Interviewer: The target is an immunity protein from Pseudomonas, or possibly one domain of it.

Its sequence is: MEAFECVSRSKSSTAKLEQAVRQENLRDLLSVLAIGLAFPSIDTLFGRYRFEVIARGELWRTYEELFREGVLAEGNAAVAIPGPNWEIPEFMIDKRYEE

The starting binder is this nanobody, numbered sequentially rather than by an antibody scheme: EVQLVESGGGVVQPGGSLRLSCVASRIISSTDAMAWYRQTPGNQRDWLATILGDIFIFYADSVKGRFTVSRDNAKNTVYLQMNSLRPEDTALYYCRDLARDYWGQGTLVTVSS

Folding the sequences together gives this model.
């Protein structure tokens, strides 16, 4: 859980993270979260705010698909690194959660 | 032209602090997806921190609580504040633009008494 607490630095950031987990495209969000969180932490986060993707097996399948498609690559730590096909997702390009 | 320029490295005693800067060129227009890495001789580059927008900020365990990443979009700059420095933090520090896979030239940090 070591990286999870760094994502939630304030109540405003926590609310924005919750909103992103609830509403954003699963592939887009995973491509961002996996660069800083190991899968158990991601699973916990989705278990809290978007359990249906866990219940349907979509979370783990999408995670593996991102590696298979070169969006993510295995790093030296417990977290992924961007793969050759990684791109900034649309919700970040749009600055959806930024001021 | 250089796309990312790190600065702020230097020699500091154990327990000291340094603030590194990474200035992105006008070609890069924003600092939405940036990361910091470091490299010691004979080793691979180690990931330290990632900042994606305002809310996705992640740290490696080795630096959590001691290092803080931040950004100033008006200056197109990303910072790494390093506190409680240890001799093992001695390394060449790089910033990376994750979207375009650009790397800076690196700035050297030496922690020694």
């Amino acid at each position: 859980m070591e990286a999870f607490e760094c994502v939630s630095r304030s109540k405003s950031s926590t609310a924005k993270l919750e909103q992103a987990v609830r509403q954003e495209n699963l592939r887009d969000l995973l491509s961002v979260l996996a660069i800083g969180l190991a899968f158990p932490s991601i699973d916990t986060l989705f278990g809290r705010y978007r359990f249906e993707v866990i219940a349907r097996g979509e979370l783990w399948r999408t995670y593996e698909e991102l590696f298979r498609e070169g969006v993510l690559a295995e790093g030296n730590a417990a977290v992924a690194i961007p793969g050759p096909n990684w791109e900034i997702p649309e919700f970040m390009i749009d600055k959806r959660y930024e001021e | 032209e250089v796309q990312l320029v790190e600065s702020g490295g230097g020699v500091v005693q154990p327990g000291g602090s340094l603030r590194l800067s990474c200035v992105a060129s006008r070609i890069i227009s924003s600092t939405d997806a940036m990361a910091w890495y470091r490299q010691t001789p004979g080793n691979q580059r180690d990931w330290l921190a990632t900042i994606l927008g305002d809310i996705f900020i992640f740290y490696a365990d080795s630096v959590k609580g001691r290092f803080t990443v931040s950004r100033d979009n008006a200056k197109n700059t990303v910072y790494l504040q390093m506190n409680s420095l240890r001799p093992e933090d001695t390394a060449l520090y790089y910033c990376r633009d994750l979207a375009r896979d650009y790397w800076g030239q690196g700035t050297l940090v030496t922690v020694s008494s």

What is the site like?

Designer: The target offers hydrophobic helix residues such as L29, V32, L33, I35 and M92, the strand residue P82, and loops carrying W86, I88 and the acidic tail residues E98 and E99. All structures and binding effects here are model predictions, so experiments might show something different.

Interviewer: Take S30D, in the binder's CDR1. The serine has no lasting contact with the target.

Designer: That edit is predicted to weaken binding, and the design has no reliable placement on the target. An added negative charge near the acidic tail may be unwelcome, but the contacts don't settle the cause.

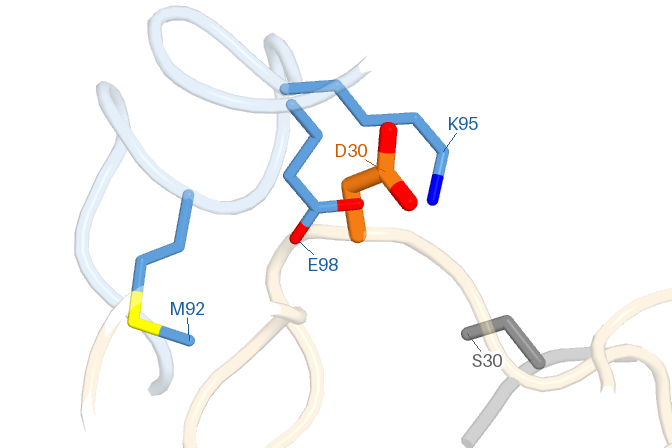
S30D overlaid on the earlier pose near target M92, K95 and E98, with the old side chain gray, the new one orange and target residues blue. Throughout, dashed lines are the polar contacts of just the one model drawn; a bond that most other predictions lack is treated as absent in the text.

Interviewer: What about I55F, in CDR2? The isoleucine rests against the target's S13, K16 and Y97.

Designer: Predicted binding is essentially unchanged. The ring keeps those neighbors and reaches target V7 and L17, while binder D54 gains a backbone hydrogen bond to E98. The spot seems to accept a larger hydrophobic group without rewarding it. The starting sequence remains the working design.

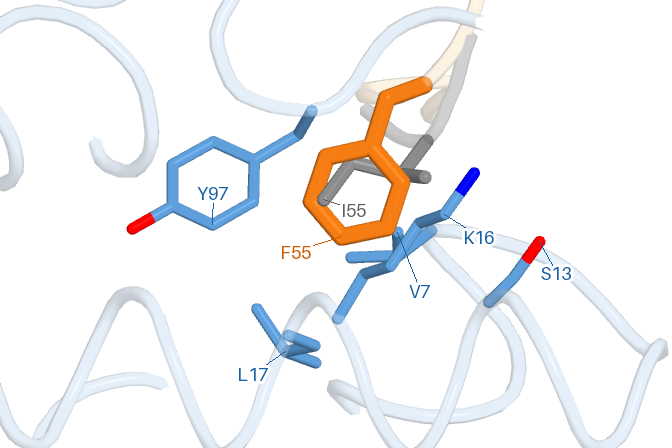
I55F with target V7, S13, K16, L17 and Y97.

Interviewer: Also in CDR2, Y59 only grazes the target's C6 and R9. What does Y59M do?

Designer: It is predicted to impair binding, leaving the pose uncertain. Such faint contacts hardly explain that. The tyrosine may help support the nanobody's own structure.

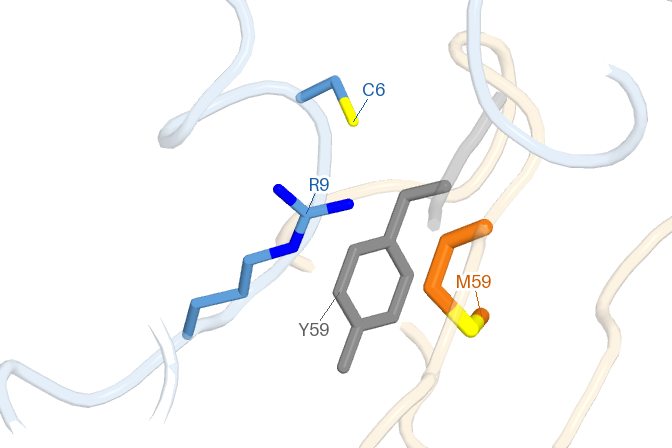
Y59M with target C6 and R9.

Interviewer: D32, in CDR1, forms a salt bridge with target K95 but also sits near the like-charged E98. How does D32F fare?

Designer: The prediction is weaker binding, with no dependable pose. Phenylalanine removes a possible repulsion, but it also gives up the salt bridge and brings a bulky ring among charged groups, which may cost more.

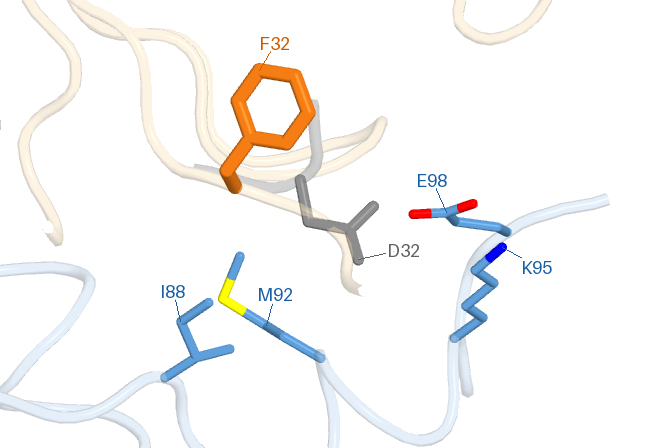
D32F with target I88, M92, K95 and E98.

Interviewer: And D54Y? This CDR2 aspartate lies against target E98, despite their matching charges, and hydrogen-bonds to the backbone of E99.

Designer: The tyrosine is predicted to impair binding, and no clear arrangement of the complex emerges. Relieving the charge conflict apparently isn't enough. A large ring may crowd this turn where it meets the target's tail.

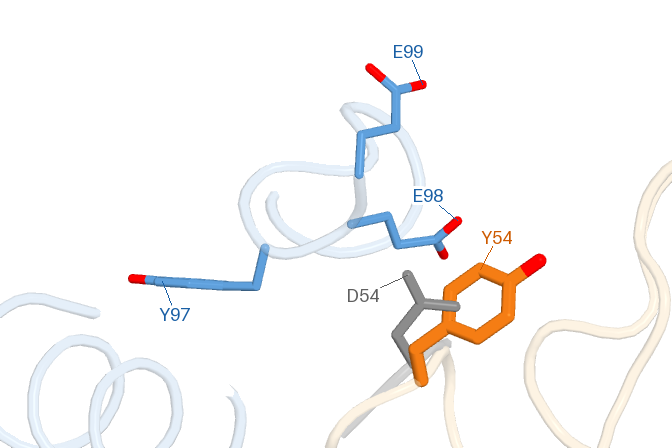
D54Y with target Y97, E98 and E99.

Interviewer: F58, in CDR2, covers the target's V7, L33, G36 and L37. Suppose it becomes isoleucine, F58I.

Designer: Binding is predicted to weaken, and the binder's position becomes doubtful. Glycine has no side chain, so G36 leaves room for a flat ring to lie against the target's backbone. A shorter, branched residue probably covers that patch less well.

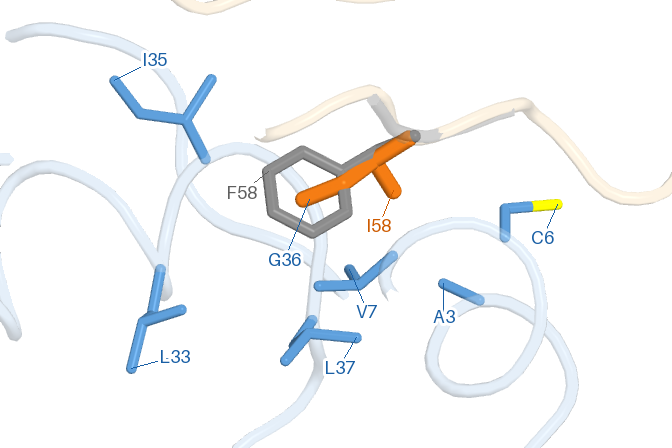
F58I overlaid on the earlier pose, with target V7, L33, G36 and L37.

Interviewer: In CDR3, A99 nestles against the target's W86 and I88. What happens with A99V?

Designer: Valine is predicted to impair binding, with no trustworthy pose. Its two extra methyl groups may not fit beside the tryptophan, or branching so near the backbone may disturb this short loop. The working design keeps alanine.

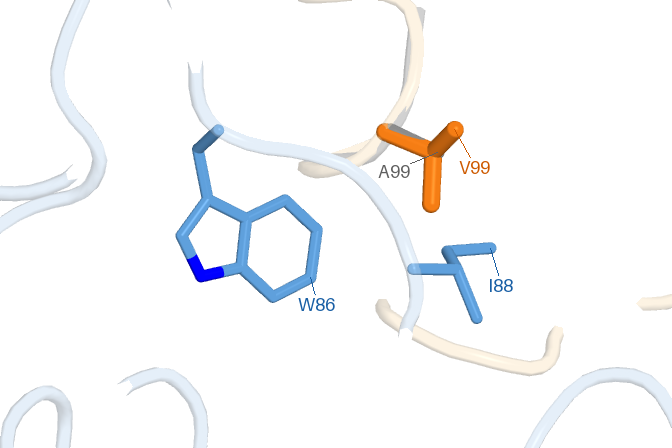
A99V overlaid on the earlier pose, with target W86 and I88.

Interviewer: Now consider D54Y/I55K. Binder D54 meets the target's E98 and E99, and I55 touches S13, K16 and Y97.

Designer: Together they are predicted to weaken binding, and the placement is unresolved. Lysine would put a positive charge near target K16, a plausible liability. But D54Y is already unfavorable alone, so the lysine's share is unknown.

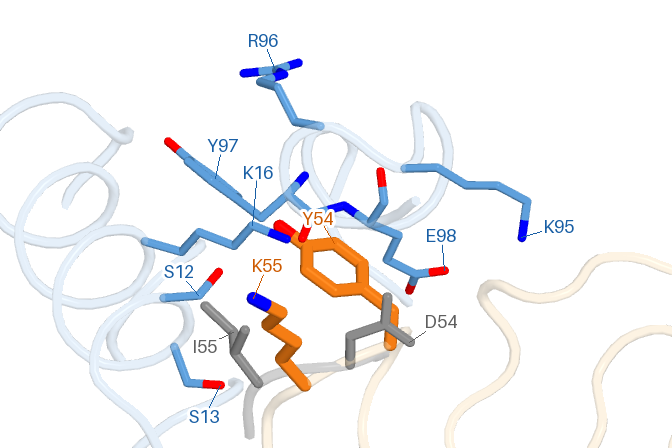
D54Y/I55K overlaid on the earlier pose, with target S13, K16, Y97 and E98.

Interviewer: L98I exchanges one isomer for another in CDR3, where the leucine leans on target P82. What is the result?

Designer: This design is predicted to impair binding and finds no convincing pose. With size and hydrophobicity matched, shape is the likely difference: isoleucine branches closer to the backbone and may meet the proline poorly. The starting sequence is still the working design.

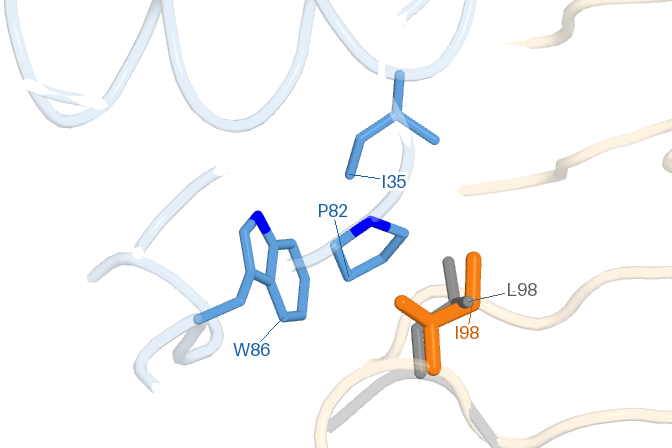
L98I overlaid on the earlier pose, with target I35, P82 and W86.

Interviewer: What about S30D/A33P, both in CDR1? S30 has no regular partner, and A33 touches the target's W86.

Designer: The pair is predicted to strengthen binding greatly, and it becomes the working design. P33 contacts both I35 and W86 on the target, while D30 lies near the like-charged E98. Binder T31 and L52 now reach target I88, and R45 gains a backbone hydrogen bond to N76. Binder D32 no longer sits close to E98, although R71 loses its salt bridge to that residue and I57 its backbone hydrogen bond with V7.

Proline may stiffen the loop while filling a hydrophobic corner. Since S30D alone is unfavorable, it is tempting to credit A33P, but no design has that edit alone, and the two may depend on each other.

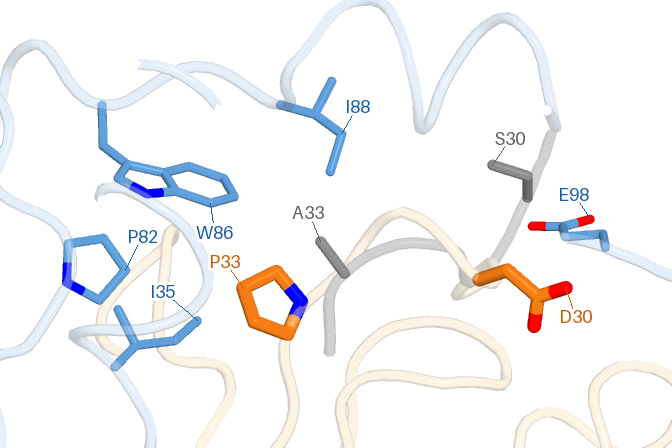
S30D/A33P with target I35, P82, W86, I88 and E98.

Interviewer: On that working design, T50 in CDR2 presses against target I35. How does T50G compare?

Designer: It is predicted to weaken binding sharply. Glycine makes no persistent contact, and binder P33 loses I35 while L52 loses I88. New salt bridges, from binder D30 to K95 and D54 to K16, don't compensate, nor does T31 reaching M92. Threonine probably fills space that keeps the surrounding hydrophobic contacts together. The edit is dropped.

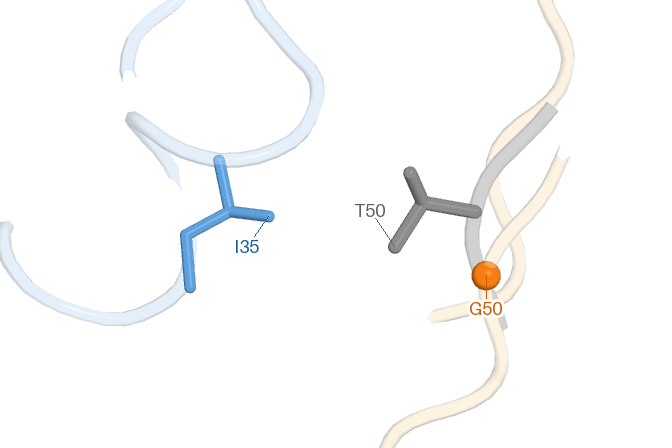
T50G with target I35.

Interviewer: Take D30S/L52P. D30 is near the target's E98, and L52, in CDR2, touches V32, I88 and M92.

Designer: That combination is predicted to impair binding severely. The pose shifts, S30 just brushes target K95 and E98, and P52 retains only V32. Binder I55 loses S13, and F56 loses L29 and V32, though F56 picks up K16 and T31 picks up M92. Proline's shorter reach and constrained backbone could displace CDR2, but the reversal at position 30 may contribute too. Neither edit is kept.

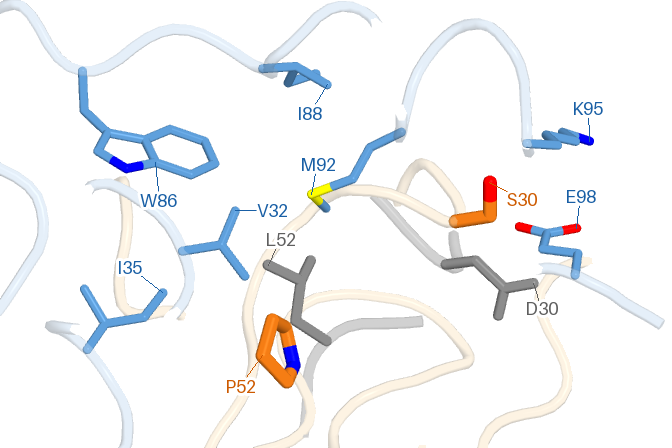
D30S/L52P with target V32, I88, M92, K95 and E98.

Interviewer: In the working design, D54 makes only glancing contact with target S13, E98 and E99. What does D54G do?

Designer: It is predicted to improve binding, so it joins S30D/A33P in the working design. The glycine itself scarcely meets target Y97, E98 and E99, and the gains come next door. Binder I55 forms a backbone-to-backbone hydrogen bond with Y97 and contacts E99, and F56 reaches Y97, although A99 loses W86.

Glycine removes a negative charge near the acidic tail, but so does tyrosine, which is unfavorable in the starting design. Small size and backbone freedom therefore probably matter, letting the turn settle against the target.

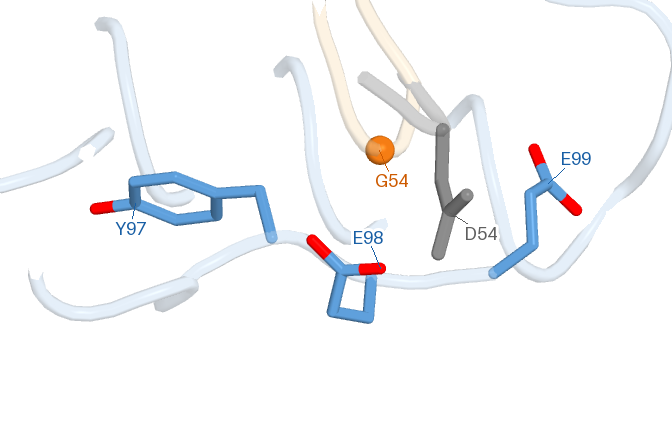
D54G with target Y97, E98 and E99.

Interviewer: Binder I55 now touches the target's S13, K16, L17, Y97 and E99, besides making that hydrogen bond. And with I55G?

Designer: A large loss of binding strength is predicted, with no well-defined pose. Glycine could still hydrogen-bond through its backbone, but it has no side chain to fill the space between the target's helix and tail. Given that phenylalanine is tolerated in the starting design, hydrophobic bulk seems to be the requirement. I55 stays.

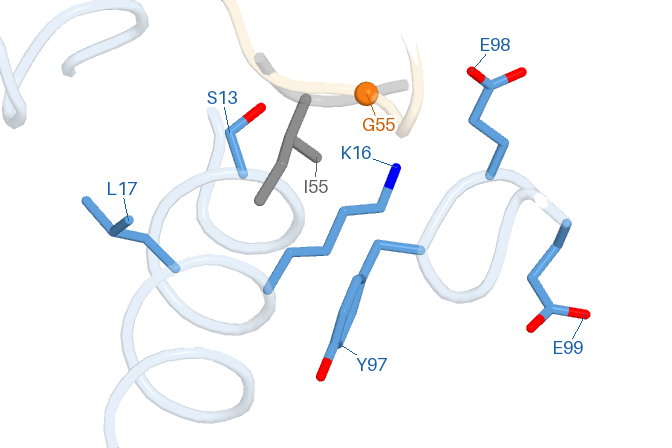
I55G with target S13, K16, L17, Y97 and E99.

Interviewer: How about P33A/L98I? Binder P33 sits against the target's I35 and W86, and L98 against P82.

Designer: These edits are predicted to impair binding heavily, and the complex can't be modelled with any assurance. That fits a role for proline in shaping CDR1, but L98I is unfavorable by itself in the starting design, so the loss can't be assigned to P33A alone. The working design is unchanged.

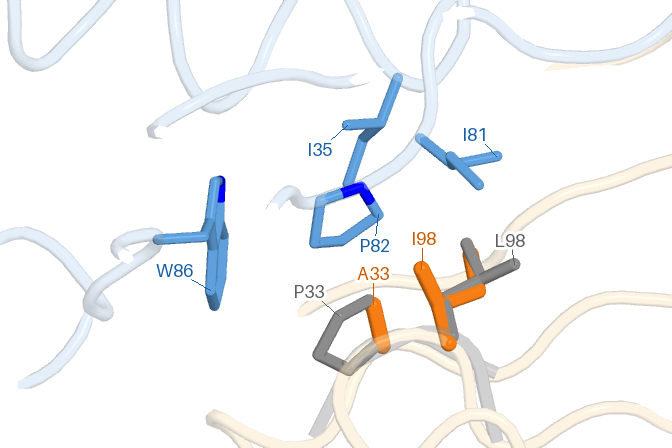
P33A/L98I overlaid on the earlier pose, with target I35, I81, P82 and W86.

Interviewer: F56, in CDR2, is surrounded by the target's L29, V32, L33, F91, M92 and Y97. What comes of F56R?

Designer: Arginine is predicted to weaken binding drastically, and no credible pose remains. These neighbors form a largely nonpolar pocket that suits an aromatic ring. Burying a positive charge there, with no acidic partner among them, is probably very costly.

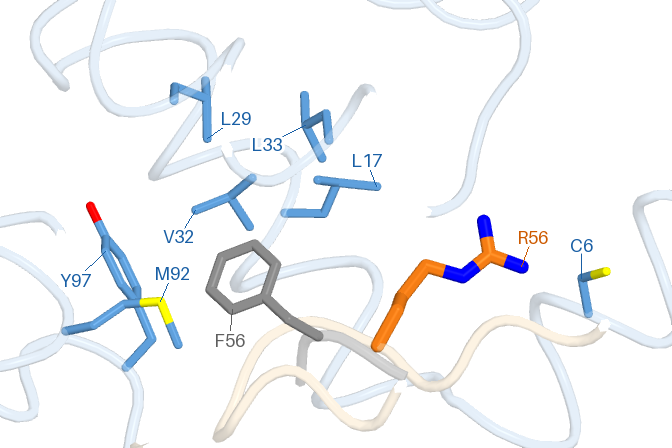
F56R with target L29, V32, L33, M92 and Y97.

Interviewer: Which design is best overall?

Designer: The one carrying S30D/A33P/D54G. It is predicted to bind far more strongly than the start, and its modelled interface is well defined.

Its sequence is: EVQLVESGGGVVQPGGSLRLSCVASRIISDTDPMAWYRQTPGNQRDWLATILGGIFIFYADSVKGRFTVSRDNAKNTVYLQMNSLRPEDTALYYCRDLARDYWGQGTLVTVSS

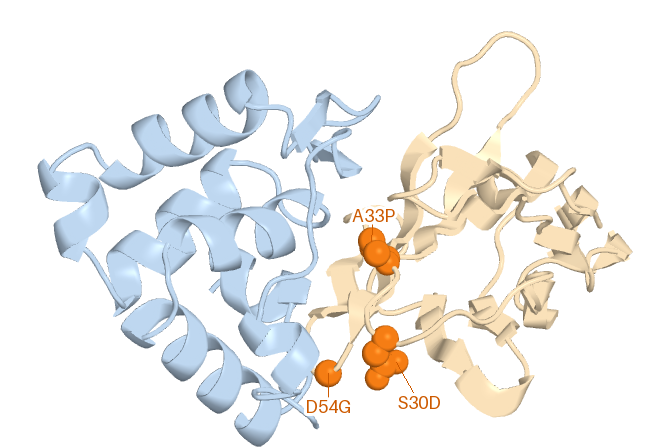
The final complex, with the target pale blue, the binder pale orange and the side chains that differ from the start as orange spheres.

Interviewer: So what does this target want from a binder?

Designer: The predictions favor closely fitted hydrophobic contacts, mainly from CDR2. Binder F56 fills the pocket around target L29, V32 and L33, F58 lies over G36 and L37, and position 55 needs a substantial nonpolar side chain beside K16 and Y97. T50 covers target I35, and L52 spans V32, I88 and M92. In CDR3, they favor leucine at 98 against target P82 and a small residue at 99.

They also favor glycine at binder position 54, beside the acidic tail, and proline at 33 against target I35 and W86, with the proline's benefit seen only alongside D30. They argue against a charge at 56, large rings at 32 or 54, replacing Y59 with methionine, branching near the backbone at 58, 98 or 99, and stripping the side chains from 50 or 55.